Side-chain swaps in a minibinder against a DUF5615 family PIN-like protein

Target, a DUF5615 family PIN-like protein from Saprospirales: MLKFVVDTQLPRKLSDKLDELGADSIHVSHYLAGHLFDDIEIKEIAIGQDRIIVSKDADFHNHFVLKGSPPKILLLKVGNISNKELLRFIELHYPDIFSFFEQGNNMIVIDRQSIAVYR

Starting binder, 70 residues: VNYRLLIDRRDDGSAEIIITSPDGRWVADIPRAFVRELHELIRRASSAAELLAALRRRFPGVRIRRADDQ

The predicted pose of the binder on its target:
């Protein structure tokens, strides 16, 4: 079972969808004042609870390139996307996301055209 | 998804990338010195062909080989 923490910029509905797909997901709004969390606080949660960060923010890509894991990262490069399209996108790709993280990969960067898997 | 990338960063800082598309599968070995630029090329490419061309253009000495499944 994968564990996630979903960043402020993504909707709570995404975290709910991940739970429906069999994950253990929290959105940062789970925490009091979670909407004010910066990248440092989200990384601390992810490391402390062994959760994969789900984000659209390229700063997490830069962190991984420079420092590696932990934390593990699911980076969604989906641009302007409706919530409905976002939920369908994650549902479509979740089997691959699950398989790649279970194989021990540390970052997945996914958009409509490609999936990039980093060890 | 038009193509998939597997990026394996080695202990010495070099990287192996495996590019898989409907048209084929390629393996490239990226020296440590070029790994940061690799991430920019990956970010900009919208197809396996574009990525392969960018790798050859930016890293003229890069070894890219076709990897057929066995």
């Amino acid at each position: 079972m994968l564990k996630f923490v979903v960043d402020t910029q993504l909707p709570r509905k995404l975290s709910d969808k991940l739970d429906e797909l069999g994950a253990d997901s929290i959105h940062v709004s789970h925490y009091l004042a979670g909407h004010l969390f910066d990248d440092i606080e989200i990384k601390e949660i992810a490391i402390g609870q062994d959760r994969i960060i789900v984000s659209k923010d390229a700063d997490f890509h830069n962190h991984f390139v420079l420092k590696g894991s932990p934390p593990k990262i699911l980076l969604l490069k989906v641009g302007n996307i409706s919530n409905k399209e976002l939920l369908r996108f994650i549902e479509l790709h979740y089997p691959d996301i699950f398989s790649f993280f279970e194989q021990g990969n540390n970052m997945i960067v996914i958009d409509r055209q490609s999936i990039a898997v980093y060890r | 998804v038009n193509y998939r990338l597997l990026i394996d960063r080695r202990d010495d800082g070099s990287a192996e990338i495996i590019i898989t598309s409907p048209d084929g599968r390629w393996v490239a070995d990226i020296p440590r010195a070029f790994v940061r630029e690799l991430h920019e090329l990956i970010r900009r490419a919208s197809s396996a062909a574009e990525l392969l061309a960018a790798l050859r253009r930016r890293f003229p000495g890069v070894r890219i080989r076709r990897a057929d499944d066995q």

The site comprised the target's strand from Ser114 to Arg119 and nearby helices bearing His61, Val65, His93 and Asp96. The binder's first strand paired with that target strand through backbone hydrogen bonds, and its first helix lay near His61 and Val65. All structures, and all judgments of whether binding rose, fell or held, were computed rather than measured. Each candidate was built on, and compared with, the best design so far, called the parent.

1. The H39S and R43E candidate was predicted to bind about as tightly as the parent, which was retained. In the binder's helix, Ser39 still touched the target's His61 but gave up histidine's contacts with Val65 and Tyr118, including a hydrogen bond. Glu43 formed a salt bridge with the target's Lys77, which Arg43 had only grazed. Loss and gain may have cancelled.

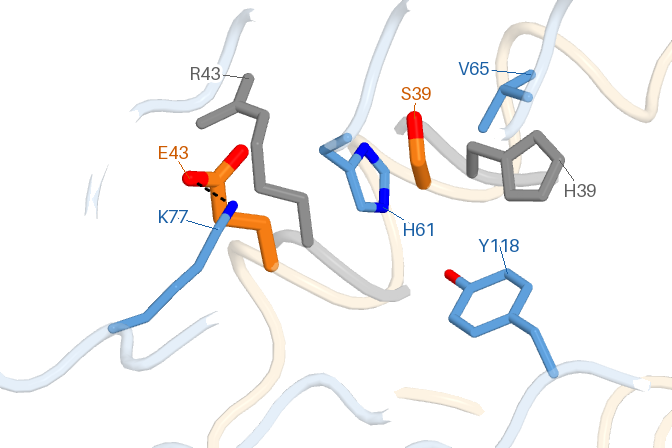
H39S and R43E near His61, Val65, Lys77 and Tyr118, with old side chains gray, new ones orange and target residues blue. In every panel, a dashed line is a polar contact in that particular model; a bond that most other predictions lack is treated as absent in the text.

2. With V1F and R43W, modelled binding was far tighter, and this candidate became the parent. At the binder's N-terminus, Phe1 kept valine's contacts with the target's His93 and Ser114 and added Ile110, Gln113 and Ile115. Trp43 lay against the target's Ala58, His61, Leu75, Lys77 and Val109, with a backbone hydrogen bond to Lys77. Both rings plausibly buried nonpolar surface, though their shares were not separated.

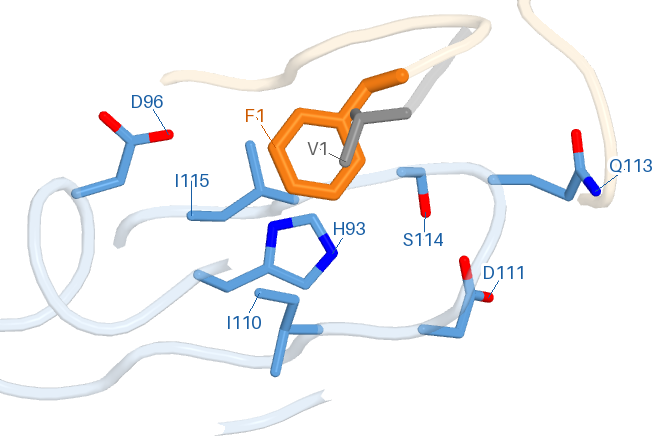
V1F among the target's His93, Ile110, Gln113, Ser114 and Ile115.

3. Y3N with W43S loosened the predicted grip and was dropped. Asn3 preserved the binder strand's backbone hydrogen bonds but lost contact with the target's Ser114. Ser43 left tryptophan's site largely empty, only brushing the target's Lys77 and Asp111, and the binder's His39 lost Val65 and Tyr118. Reduced packing was the likely cost.

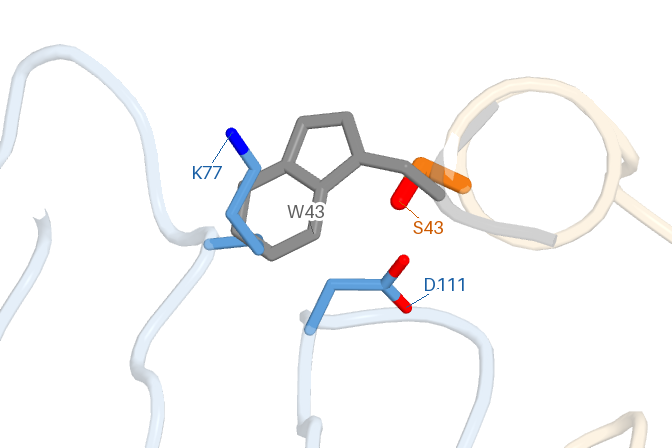
W43S near the target's Lys77 and Asp111, with the old binder laid onto the new pose.

4. For H39Y, the computed verdict was a large improvement, and the swap was carried forward. The binder's Tyr39 kept the target's Val65 and Tyr118 and exchanged His61 for Phe64. The larger ring probably suited this aromatic, nonpolar patch, outweighing a lost contact between the binder's Ile7 and the target's Ala116.

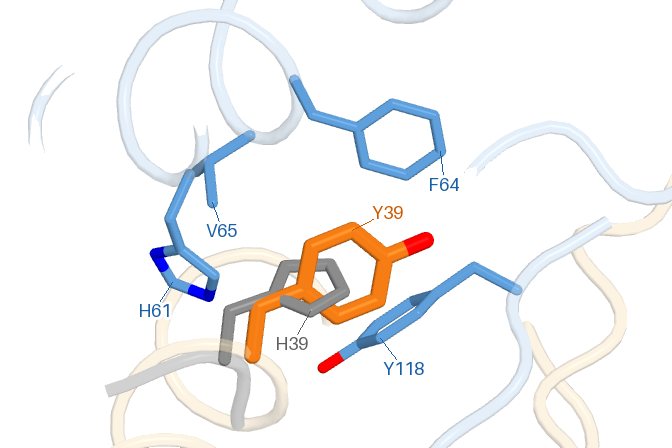
H39Y beside the target's His61, Phe64, Val65 and Tyr118.

5. The I7V and D8V candidate was expected to bind far less tightly and was discarded. In the binder's strand, Val7 retained isoleucine's backbone hydrogen bonds and its contact with the target's Tyr118. Val8, being uncharged, forfeited aspartate's salt bridge to the target's Arg119. That was the visible loss, but not necessarily the cause.

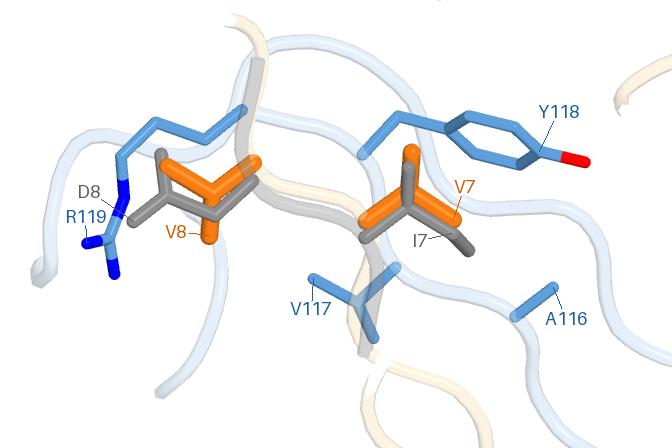
I7V and D8V beside the target's Ala116, Val117, Tyr118 and Arg119.

6. Y39V with W43F was far weaker than the parent in prediction and was set aside. Val39 touched the target's His61 and Val65 but missed Phe64 and Tyr118, while Phe43 no longer reached Ala58 or Leu75. Shrinking both helix side chains presumably left the surface poorly filled.

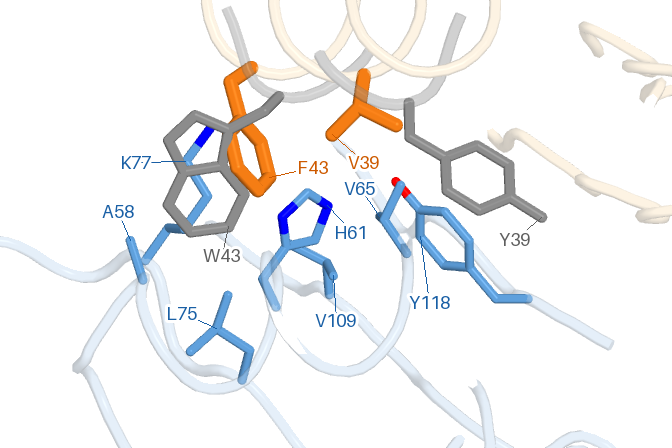
Y39V and W43F near the target's Ala58, His61, Val65, Leu75 and Tyr118.

7. The modelled grip loosened sharply with I7V and Y39E, so the parent stayed. Val7 again kept the same partners. Glu39 hydrogen-bonded to the target's His61 and Tyr118 and still touched Val65, but lost Phe64. A carboxylate may have been a poor substitute for the ring, although either swap could have been responsible.

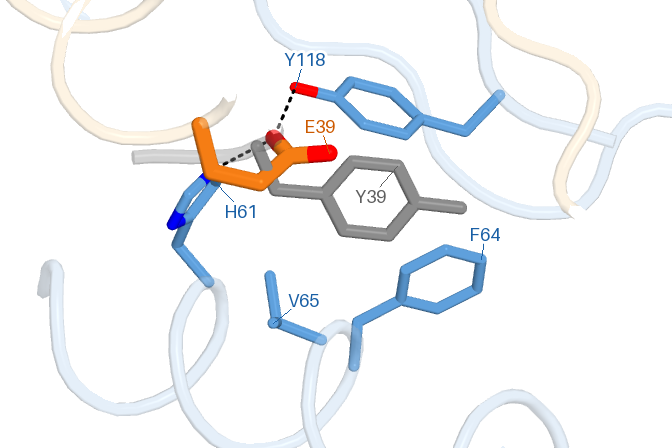
Y39E among the target's His61, Phe64, Val65 and Tyr118.

8. F1I with Y39R was computed to impair binding greatly and was not kept. Ile1 retained phenylalanine's partners and added a backbone hydrogen bond to the target's Arg112. Arg39 traded the target's Phe64 and Tyr118 for His61 and a hydrogen bond to Asn62. Elsewhere, the binder's Asn2 lost its side-chain contacts with Gln113, and Trp43 lost Leu75. The new polar bonds apparently could not compensate.

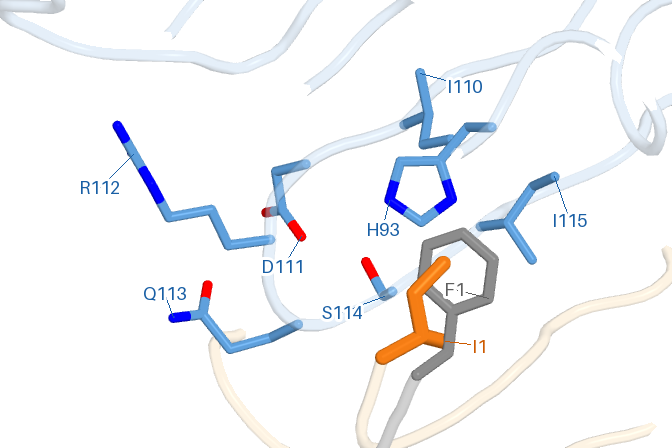
F1I near the target's His93, Ile110, Arg112 and Ile115.

9. The R4Q and R36Y candidate was predicted to bind far less tightly and was dropped. Gln4, in the binder's strand, still met the target's Ile115, and Tyr36, in its helix, still met Val65. Both swaps removed a positive charge, but the contacts did not explain the decline.

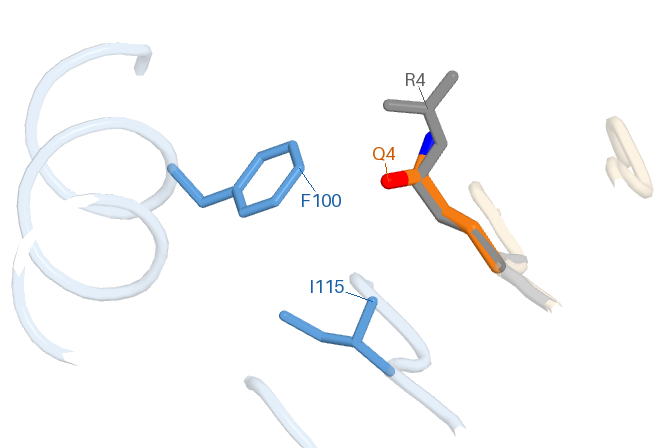
R4Q beside the target's Phe100 and Ile115.

10. I7V alone gave far weaker modelled binding, and the parent was retained. The binder's Val7, shorter by a methylene group, still touched the target's Tyr118 and made backbone hydrogen bonds to Val117 and Arg119. The contacts offered no explanation, but this swap could by itself have accounted for candidates 5 and 7.

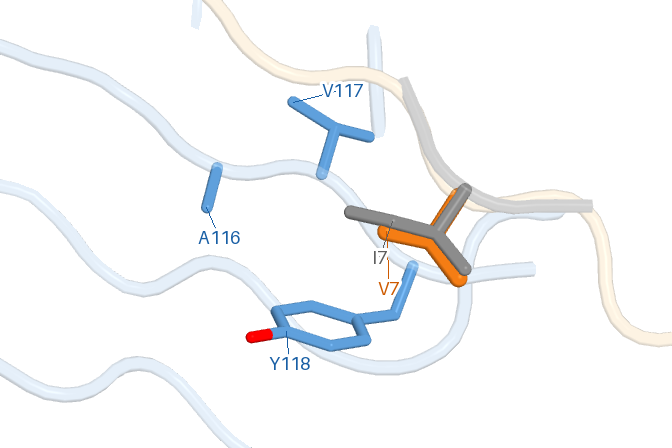
I7V beside the target's Ala116, Val117 and Tyr118.

11. With W43F alone, the predicted grip loosened, and tryptophan stayed. The binder's Phe43 kept the target's Ala58, His61, Leu75 and Lys77, along with the backbone hydrogen bond, but lost Val109. The site seemed to favor the broader indole over a single ring.

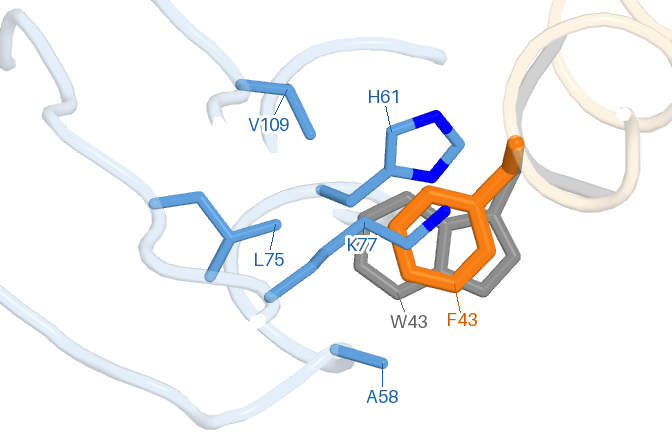
W43F among the target's Ala58, His61, Leu75, Lys77 and Val109.

12. For F1Y with Y39F, the computed verdict was a large impairment, and neither swap was kept. Tyr1 held phenylalanine's partners and added hydrogen bonds to the target's His93 and Asp96. Phe39 retained the target's Val65 and Tyr118 but lost Phe64. The cost may have come from burying a hydroxyl at position 1, removing one at position 39, or both.

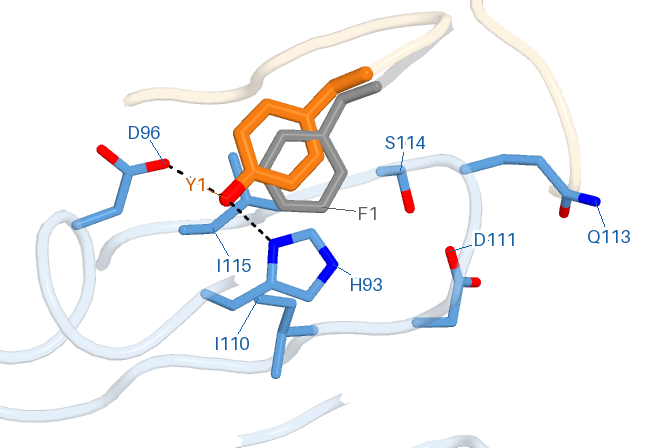
F1Y near the target's His93, Asp96, Ile110 and Ile115.

13. The R4Y and Y39M candidate was expected to bind far less tightly and was discarded. Tyr4 touched the target's Ile115, as arginine had. Met39 maintained contact with the target's Val65 and Tyr118 but not Phe64, hinting that a flexible nonpolar chain could not replace tyrosine, though R4Y may also have contributed.

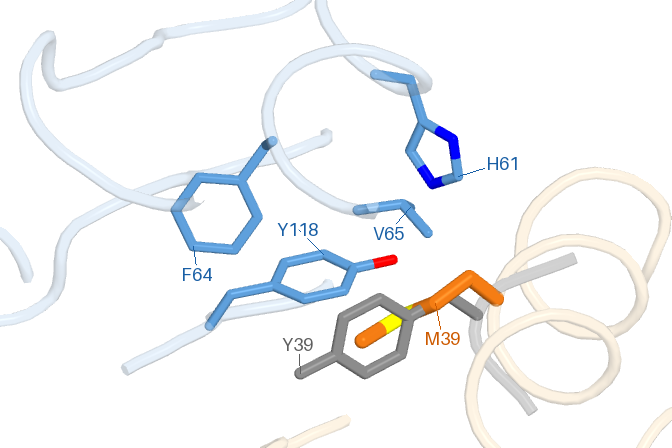
Y39M beside the target's His61, Phe64, Val65 and Tyr118.

14. Y39R alone was far weaker than the parent in prediction, so tyrosine stayed. The binder's Arg39 again kept the target's Val65 and gained His61 and a hydrogen bond to Asn62, while abandoning Phe64 and Tyr118. The binder's Asn2 also lost a hydrogen bond to Gln113. Aromatic packing appeared to matter more here than the new polar bond, and this swap could have explained candidate 8 without F1I.

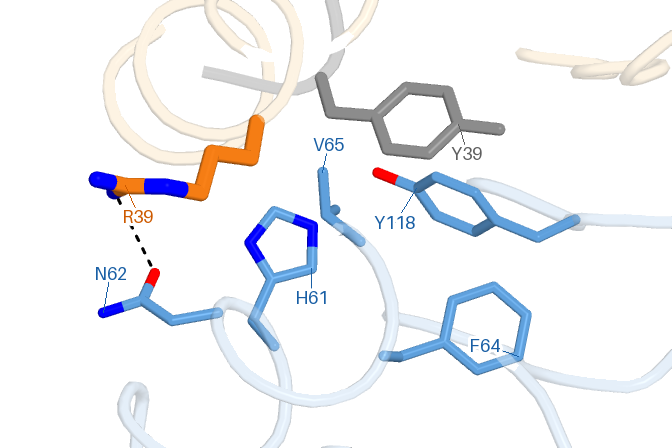
Y39R among the target's His61, Asn62, Phe64, Val65 and Tyr118.

15. F1T with I42S greatly loosened the modelled grip and was set aside. Thr1 retained only the target's Gln113 and Ser114, losing His93, Ile110 and Ile115. In the binder's helix, Ser42 replaced isoleucine's nonpolar contact with the target's Tyr118 by a hydrogen bond. Lost packing probably outweighed the polar gains, which included a salt bridge from the binder's Arg4 to the target's Asp96.

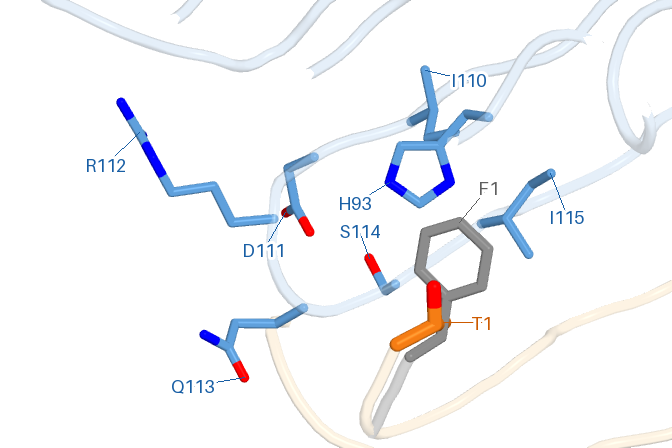
F1T near the target's His93, Ile110, Gln113, Ser114 and Ile115.

16. F1H was computed to impair binding, and phenylalanine stayed. The binder's His1 kept most of the former partners, lost Gln113, and hydrogen-bonded to the target's His93 and the backbone of Asp111 and Ser114. Those bonds may not have repaid the cost of stripping water from a polar ring beside Ile110 and Ile115.

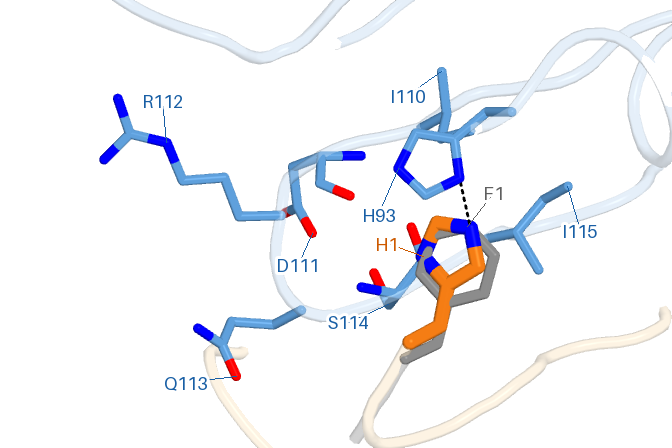
F1H among the target's His93, Ile110, Asp111, Ser114 and Ile115.

17. The N2E and L5Y candidate was predicted to bind more tightly and became the parent. Glu2, in the binder's N-terminal loop, kept the backbone hydrogen bond to the target's Gln113 but shed asparagine's side-chain contacts, while the binder's Tyr3 gained contact with Gln113. In the strand, Tyr5 touched the target's Ala116 and paired with Ile115 and Val117, as leucine had. These small changes did not clearly explain the gain.

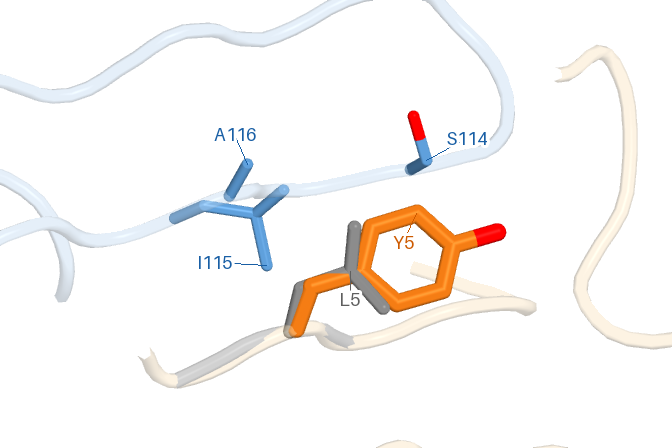
L5Y beside the target's Ser114, Ile115 and Ala116.

18. I7V with R36A left modelled binding about the same, and the parent was retained. Val7 kept isoleucine's contacts, whereas Ala36 lost the target's Leu66 and only skimmed Val65. The earlier I7V penalty therefore either depended on the parent or was offset by R36A; the contacts did not show which.

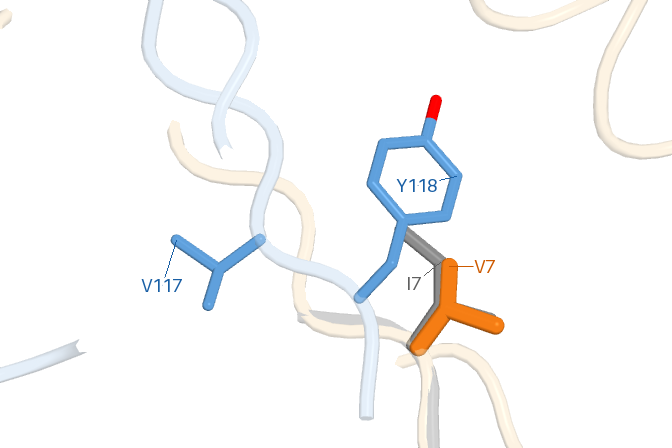
I7V beside the target's Val117 and Tyr118.

The best design was candidate 17, carrying V1F, N2E, L5Y, H39Y and R43W. It was predicted to bind far better than the starting binder, with a confidently modelled interface.

Final binder: FEYRYLIDRRDDGSAEIIITSPDGRWVADIPRAFVRELYELIWRASSAAELLAALRRRFPGVRIRRADDQ

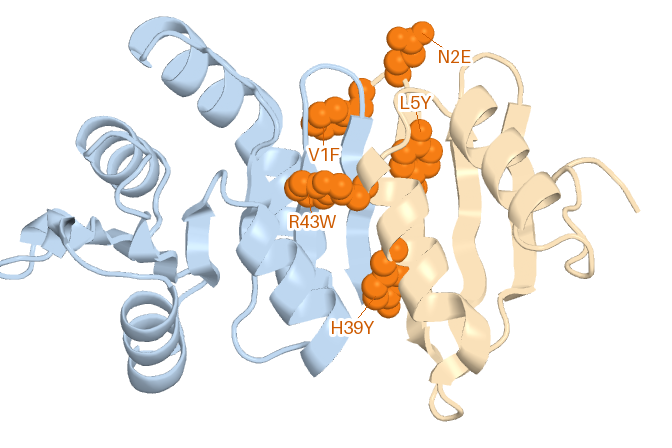
The final complex, with the target pale blue, the binder pale orange and side chains that differ from the start as orange spheres.

Overall, the predictions favored a binder strand paired with the target's backbone from Gln113 to Arg119, supported by large, mostly nonpolar side chains at positions 1, 39 and 43. These were Phe1 against the target's His93, Ile110 and Ile115; Tyr39 against Phe64, Val65 and Tyr118; and Trp43 among Ala58, His61, Leu75, Lys77 and Val109. Tyrosine was the only residue tried at position 39 that reached Phe64.

Glu2 and Tyr5 were favored as a pair, and isoleucine was the safer choice at position 7, although its advantage varied with context. The binder's Asp8, facing the target's Arg119, and Ile42, against Tyr118, were reasonable to keep, but neither was tested alone. The predictions argued against shrinking the three aromatic side chains or trading their packing for hydrogen bonds from polar or charged replacements.